Designing a minibinder against a mycobacterial short chain dehydrogenase

The target is a short chain dehydrogenase family protein from Mycobacteriales.

Target sequence: MLAFGILGEQARAETDAEHAVAIVHTDYVAQISLLTQLAATMRTAGRGSLVVFSSVAGVRVRRANYVYGSAKAGLDGFASGLADALHGSGVRLLIVRPGFVIGRMTAGMTPAPLSSTPAQVAEATARALARGRRTVWVPWALRPMFFAMRLLPQFVWRRMPR

Starting binder sequence: MLPMLYDNGDGTVTVIVIDKDGNTHTVTVPIDKDKDKQKREEKFILGGEPVVLVTVIRRDRNGNFLVLVLVVTDDDIMAVKRTIPN

Here is the predicted structure of the unmutated complex.
Amino acid sequence: MLAFGILGEQARAETDAEHAVAIVHTDYVAQISLLTQLAATMRTAGRGSLVVFSSVAGVRVRRANYVYGSAKAGLDGFASGLADALHGSGVRLLIVRPGFVIGRMTAGMTPAPLSSTPAQVAEATARALARGRRTVWVPWALRPMFFAMRLLPQFVWRRMPR
Amino acid sequence: MLPMLYDNGDGTVTVIVIDKDGNTHTVTVPIDKDKDKQKREEKFILGGEPVVLVTVIRRDRNGNFLVLVLVVTDDDIMAVKRTIPN
């Protein structure tokens, strides 16, 4: 379900500028608008905690879902910069980088490798918050994997399956 | 979809999920003071949309309870958290 829906939206977005912009508006523009307002309020109060849901799709953007992936790359970059801007303010920001989240796919779908359930995402997020972490990868194995993927030259990357 | 989290003051918390049309789903979750970690998962339909609601309660280093509520839909992941005194 999730992989199918993403691919379908991508194909339409490749030739329909309004659809492409709608994805970016929802996944990036609306998010940074809210984060800016919340961060300003919390910074004035001198305390607060923000959680931003990013995605591995934005860490190294793939040819098969680049509209969604580019929006999440923008959000991840914004959140990273905001976290640094909030340093020392009493406001903390946690960036959560999940892979596929199974609870968003209906019954009957085979989970992708390194998928997570909503419960697993919630547990990892809660643990990271309790420990005061700035980032969490769900599952954690995605961190070294995407570190390696970001080192690949572009001509190798575009040849990867999907 | 917007999760809201209230400390009832009696050892329970109330979770409310509101959609854009004003439809709501409400659940009250007890905090078991004898556990360091607690988790509850609930699936429901709100405004025609399937929702997965996950509540995670962990004891923090100060002995208080960190309550995290995660709402997952087909389109979005939202969370709210609150620290509740022991």
């Amino acid at each position: 379900m999730l992989a199918f829906g993403i691919l379908g939206e991508q194909a339409r977005a490749e030739t329909d500028a309004e659809h492409a912009v709608a994805i970016v508006h929802t996944d990036y523009v609306a998010q940074i608008s809210l984060l800016t307002q919340l961060a300003a309020t919390m910074r004035t109060a001198g305390r607060g905690s923000l959680v931003v849901f990013s995605s591995v799709a934005g860490v190294r953007v793939r040819r098969a879902n680049y509209v969604y992936g580019s929006a999440k790359a923008g959000l991840d970059g914004f959140a990273s910069g905001l976290a640094d801007a909030l340093h020392g303010s009493g406001v903390r920001l946690l960036i959560v980088r999940p892979g596929f989240v199974i609870g968003r796919m209906t019954a009957g779908m085979t989970p992708a490798p390194l998928s997570s359930t909503p419960a697993q995402v919630a547990e990892a997020t809660a643990r990271a918050l309790a420990r005061g972490r700035r980032t969490v990868w769900v599952p954690w194995a995605l961190r070294p994997m995407f570190f390696a993927m970001r080192l690949l030259p572009q001509f190798v990357w575009r040849r990867m399956p999907r | 979809m917007l999760p809201m989290l209230y400390d009832n003051g009696d050892g329970t918390v109330t979770v409310i999920v509101i959609d854009k049309d004003g439809n709501t789903h409400t659940v009250t979750v007890p905090i078991d003071k004898d556990k360091d970690k607690q988790k509850r998962e609930e699936k429901f339909i709100l405004g025609g949309e399937p929702v997965v609601l996950v509540t995670v309660i962990r004891r923090d280093r100060n002995g208080n309870f960190l309550v995290l509520v995660l709402v997952v839909t087909d389109d979005d992941i939202m969370a709210v958290k609150r620290t509740i005194p022991n």

All structures and binding effects here are computed, not measured.

What happens to affinity when L53A/V80N is introduced into the binder? Predicted affinity rises, and both mutations carry forward. These positions, on strands 5 and 7, make no steady target contact before or after. The pose shifts, however, and binder K81 gains a hydrogen bond and packing with target S49. The benefit seems indirect and cannot be assigned to either mutation alone.

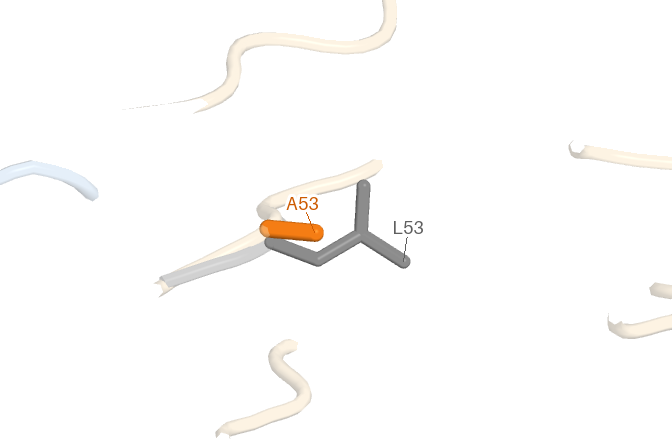
L53A, with no target residue near enough to draw; close-ups show the old side chain in gray, the new in orange and target residues in blue. Throughout, dashed lines are the polar contacts of just the one model drawn; the text follows the consensus of the predictions, so the two can differ.

Does E41F/D75A make a worse binder than the best design so far? Yes, it is predicted to bind far worse. Binder E41, on strand 4, only grazes target A119, and D75, in a loop, brushes target M1 and F4. With both acids replaced by nonpolar residues, the binder has no reliable modelled placement. Such faint contacts do not explain the loss.

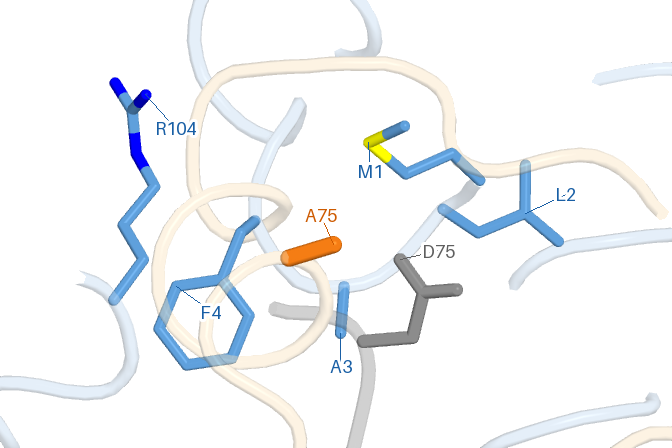
D75A overlaid on the earlier pose, near target M1, F4 and R104.

Is the K37P/L70F variant a tighter or a looser binder? Much looser in the prediction, with no convincing docked position. Binder L70, on strand 6, nestles against target F53, V121 and A122, where a rigid ring may not fit. K37 has no steady target contact, but proline removes a backbone hydrogen bond donor and could disrupt strand 4. Either could be responsible.

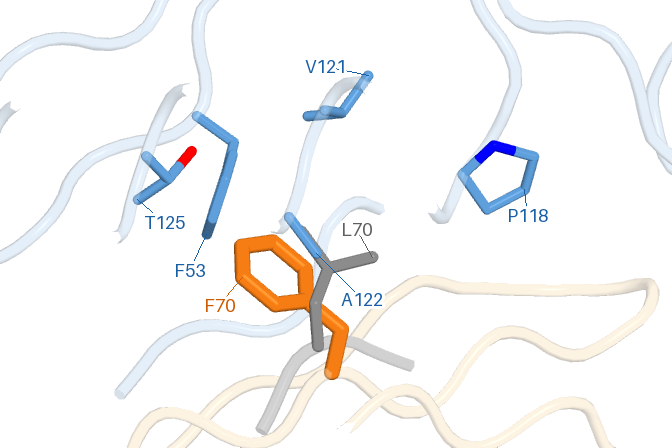
L70F among target F53, P118, V121, A122 and T125.

Does K81F reduce how well the binder holds the target? No, the predicted hold becomes firmer, and the mutation stays. On strand 7, lysine hydrogen bonds to target S49 and rests against S49 and L129. Phenylalanine gives up the hydrogen bond, keeps that packing and reaches target M1 and V51, suggesting that this largely nonpolar patch prefers a ring to a charge. Elsewhere, binder D60 meets target A130, L70 meets P118, and D74 forms a salt bridge with R104.

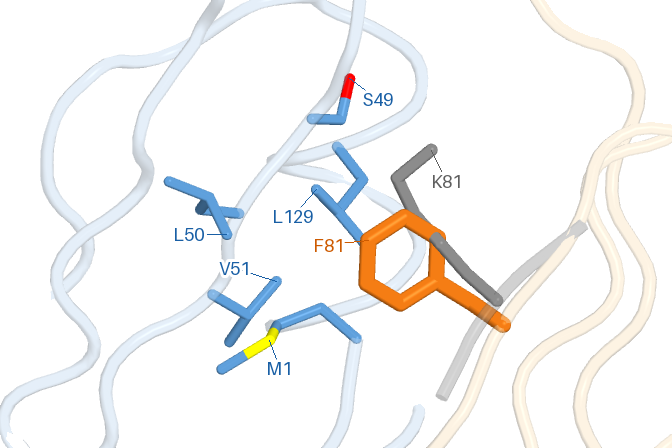
K81F beside target M1, S49, V51 and L129.

Say we put M78G into the binder: gain, loss or no real change? No real change is predicted, so we keep methionine. Binder M78, on strand 7, leans on target A3, whereas glycine has no side chain and makes no steady contact. Binder D74 also stops packing against target R104. Neither contact appears to contribute much.

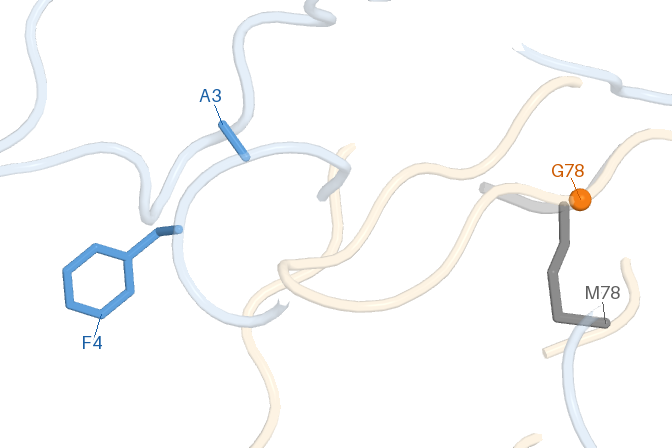
M78G next to target A3 and F4.

Is L70H/M78W a favorable change for binding? No, it is computed to be strongly unfavorable. Binder H70 keeps target V121 and A122 but loses the leucine's contacts with F53 and P118. W78 packs against target F4 and makes a backbone hydrogen bond with A3, while binder L66 loses target A130 and I77 loses V101. A polar ring in a hydrophobic spot is a plausible culprit, though the tryptophan may share the blame.

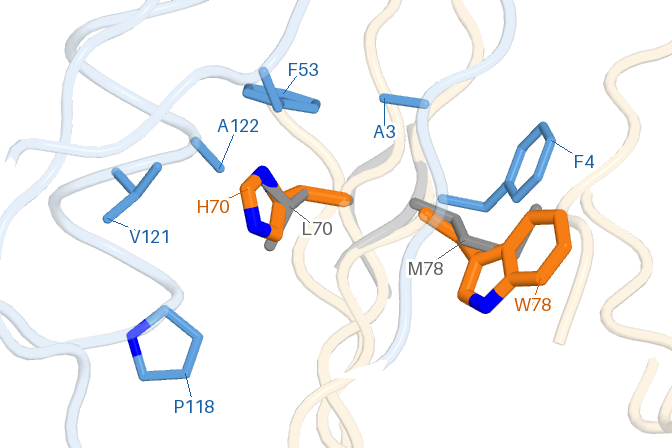
L70H and M78W with target A3, F4, F53, P118, V121 and A122.

How does affinity respond to K39R? It holds steady in the prediction, and lysine remains. Binder K39, on strand 4, forms a salt bridge with target E123. Arginine, though also positive, lies against A119 instead, and binder V52 picks up target R104. The salt bridge looks dispensable, perhaps because water competes well for exposed charges.

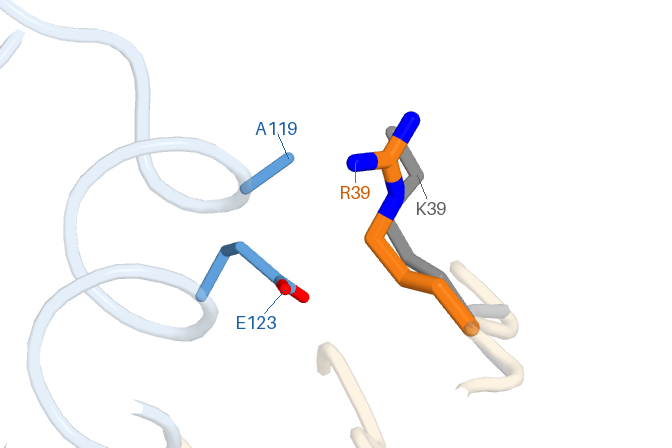
K39R near target A119 and E123.

Is the binder worse after V54W/N80Y? Yes, far worse by prediction, with no dependable bound arrangement. Binder V54, on strand 5, fits against target P118, A119 and A122, while N80 hardly reaches target M1 and L2. Those small helix residues allow a close approach, so tryptophan probably pushes the partners apart, although the tyrosine's effect is not separated out.

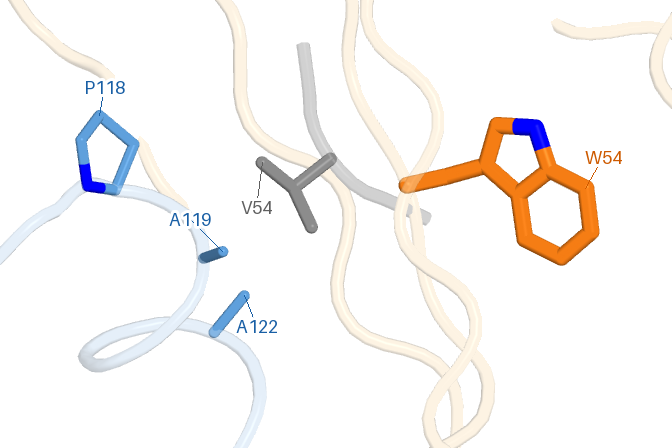
V54W overlaid on the earlier pose, against target P118, A119 and A122.

Relative to the best design so far, does I77M bind more tightly or more loosely? More tightly, as modelled, and it carries forward. On strand 7, isoleucine touches target F53 and V101, while methionine keeps only F53. The pose shifts, bringing binder K43 against target R104 and P50 against M105, although binder D74 loses its salt bridge with R104 and D75 nears the similarly charged target E9. The flexible, unbranched side chain may let the whole sheet settle better.

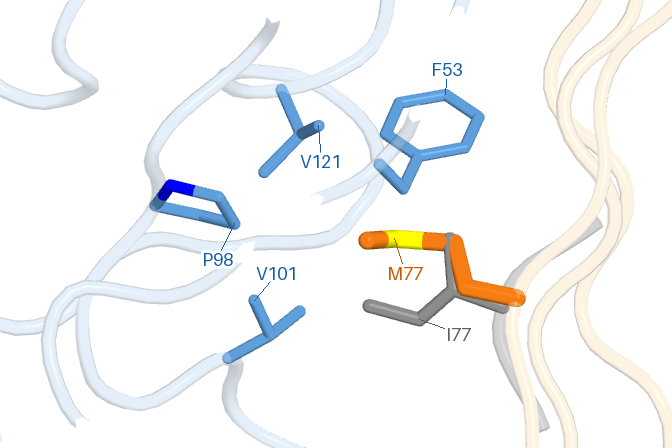
I77M with target F53, P98, V101 and V121.

Does L68A weaken the binder's grip? Yes, the predicted grip is greatly reduced. Binder L68, on strand 6, spans target A122, T125 and A126, but alanine reaches only A126. The pose moves, and binder R58 loses target A130. Shortening the leucine probably leaves a gap in the middle of the interface.

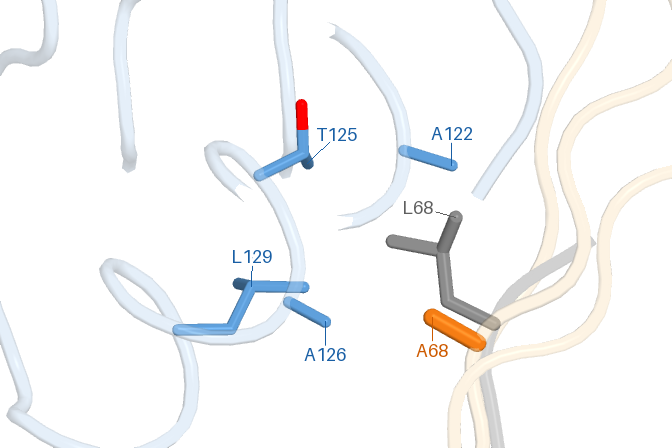
L68A facing target A122, T125, A126 and L129.

Suppose we make L68Q: does binding gain, lose or stay level? A large loss is predicted, and the binder finds no trustworthy position on the target. Glutamine is near leucine in size, but would bring an amide to target A122, T125 and A126, which offer few hydrogen bond partners. Together with the alanine result, this suggests that binder position 68 needs both bulk and hydrophobicity.

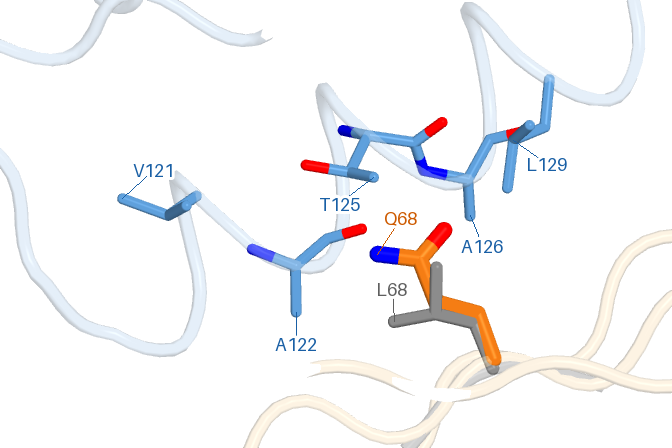
L68Q overlaid on the earlier pose, near target A122, T125 and A126.

Would K39I/L66I be good for binding? It is predicted to be neutral and is not kept. Binder I39 touches target E123 without a salt bridge, while binder R58 forms one with E123 and leaves A126. On strand 6, I66 retains the leucine's contacts with target L129 and A130 but loses A126. Similar hydrophobic bulk at 66 and a replacement charge pair may explain the tolerance.

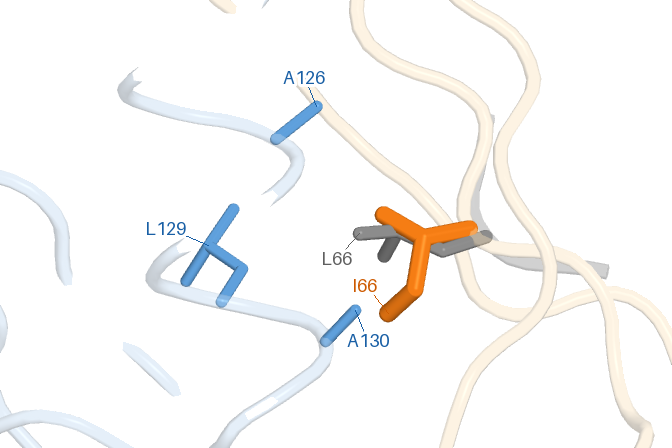
L66I beside target A126, L129 and A130.

What does V52Q/L66Y do to affinity? Predicted affinity falls sharply. On strand 5, binder V52 contacts target R104 and P118, but glutamine keeps only P118. Y66 holds on to target L129 while losing A126 and A130, and binder K43 and P50 come away from the target's R104 and M105. Larger, more polar side chains seem to unseat both ends of the interface, though their separate effects are unknown.

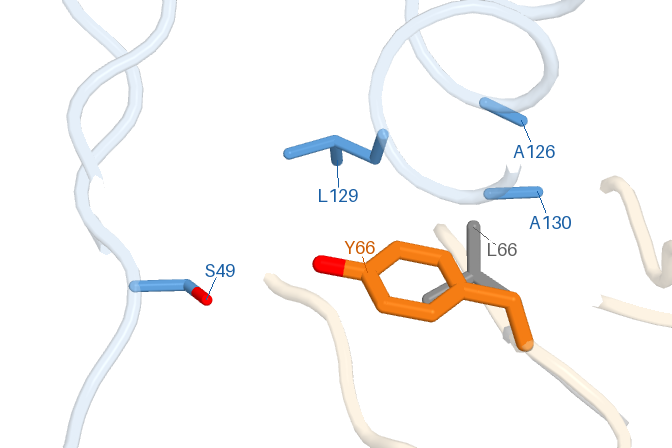
L66Y with target S49, A126, L129 and A130.

Does A79V leave the binder worse off than the best design so far? Yes, predicted binding is far worse, with no credible placement on the target. Binder A79, on strand 7, sits against target F53. Valine adds only two methyl groups and is also nonpolar, so the likely problem is lack of room beside that ring.

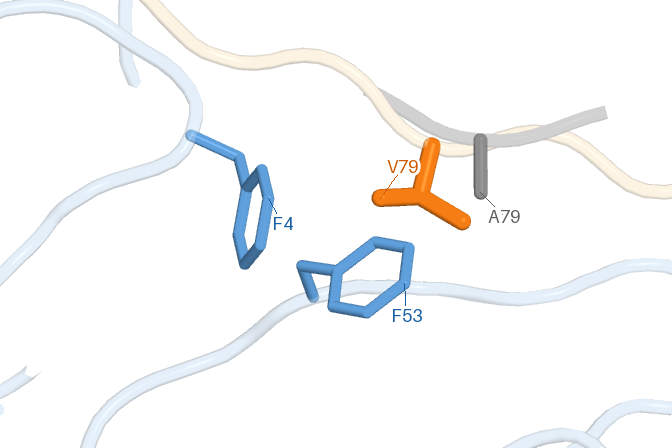
A79V overlaid on the earlier pose, by target F4 and F53.

Is the V72F variant tighter or looser? Looser, according to the prediction. Binder V72, on strand 6, touches target P118. Phenylalanine keeps that contact and extends to target V101, I102 and G103, while binder R58 loses target A130. The added contacts do not account for the decline, but the ring may disturb how the rest of the sheet sits.

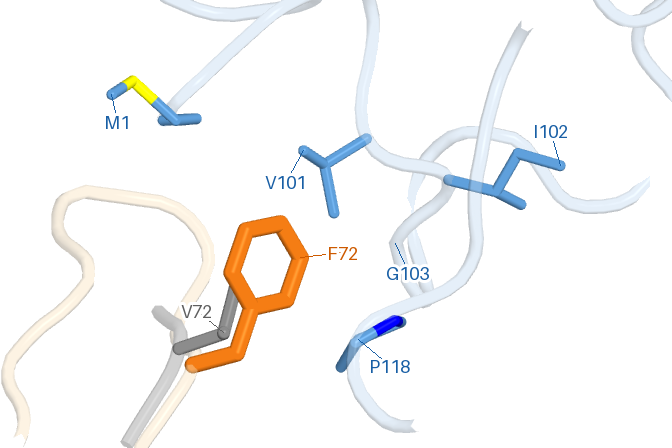
V72F near target V101, I102, G103 and P118.

The best design overall carries L53A/I77M/V80N/K81F. It is predicted to bind far better than the start, with a confidently modelled interface.

Final binder sequence: MLPMLYDNGDGTVTVIVIDKDGNTHTVTVPIDKDKDKQKREEKFILGGEPVVAVTVIRRDRNGNFLVLVLVVTDDDMMANFRTIPN

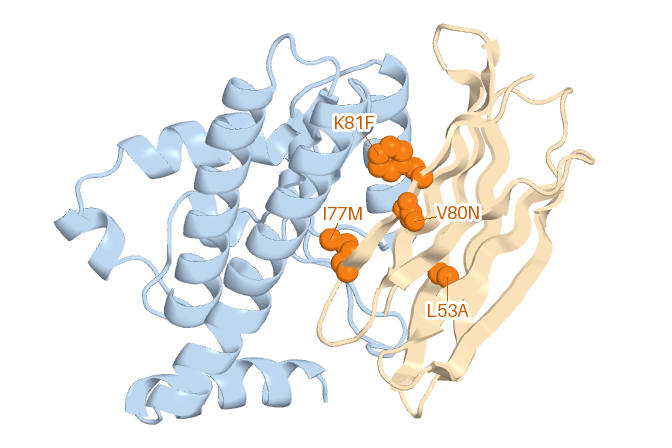
The final complex, with the target in pale blue, the binder in pale orange and side chains that differ from the start as orange spheres.

The predictions favor a closely fitting hydrophobic sheet laid across the target's helix from P118 to A130 and the neighboring strand carrying F53. Binder V54, V56, L68 and L70 form its center, flanked by V52, L66 and V72. The clearest preferences, from single mutations, are leucine at 68, tiny alanine at 79, valine over phenylalanine at 72, methionine over isoleucine at 77, and phenylalanine over lysine at 81, facing target V51 and L129. Paired mutations more tentatively support valine at 52 and 54, leucine at 70, and leucine or isoleucine at 66.

The models are forgiving about the salt bridge from binder position 39 and the loss of the side chain at 78. They argue against leaving gaps or burying polar groups in the center, and against adding bulk where the sheet already meets the target closely.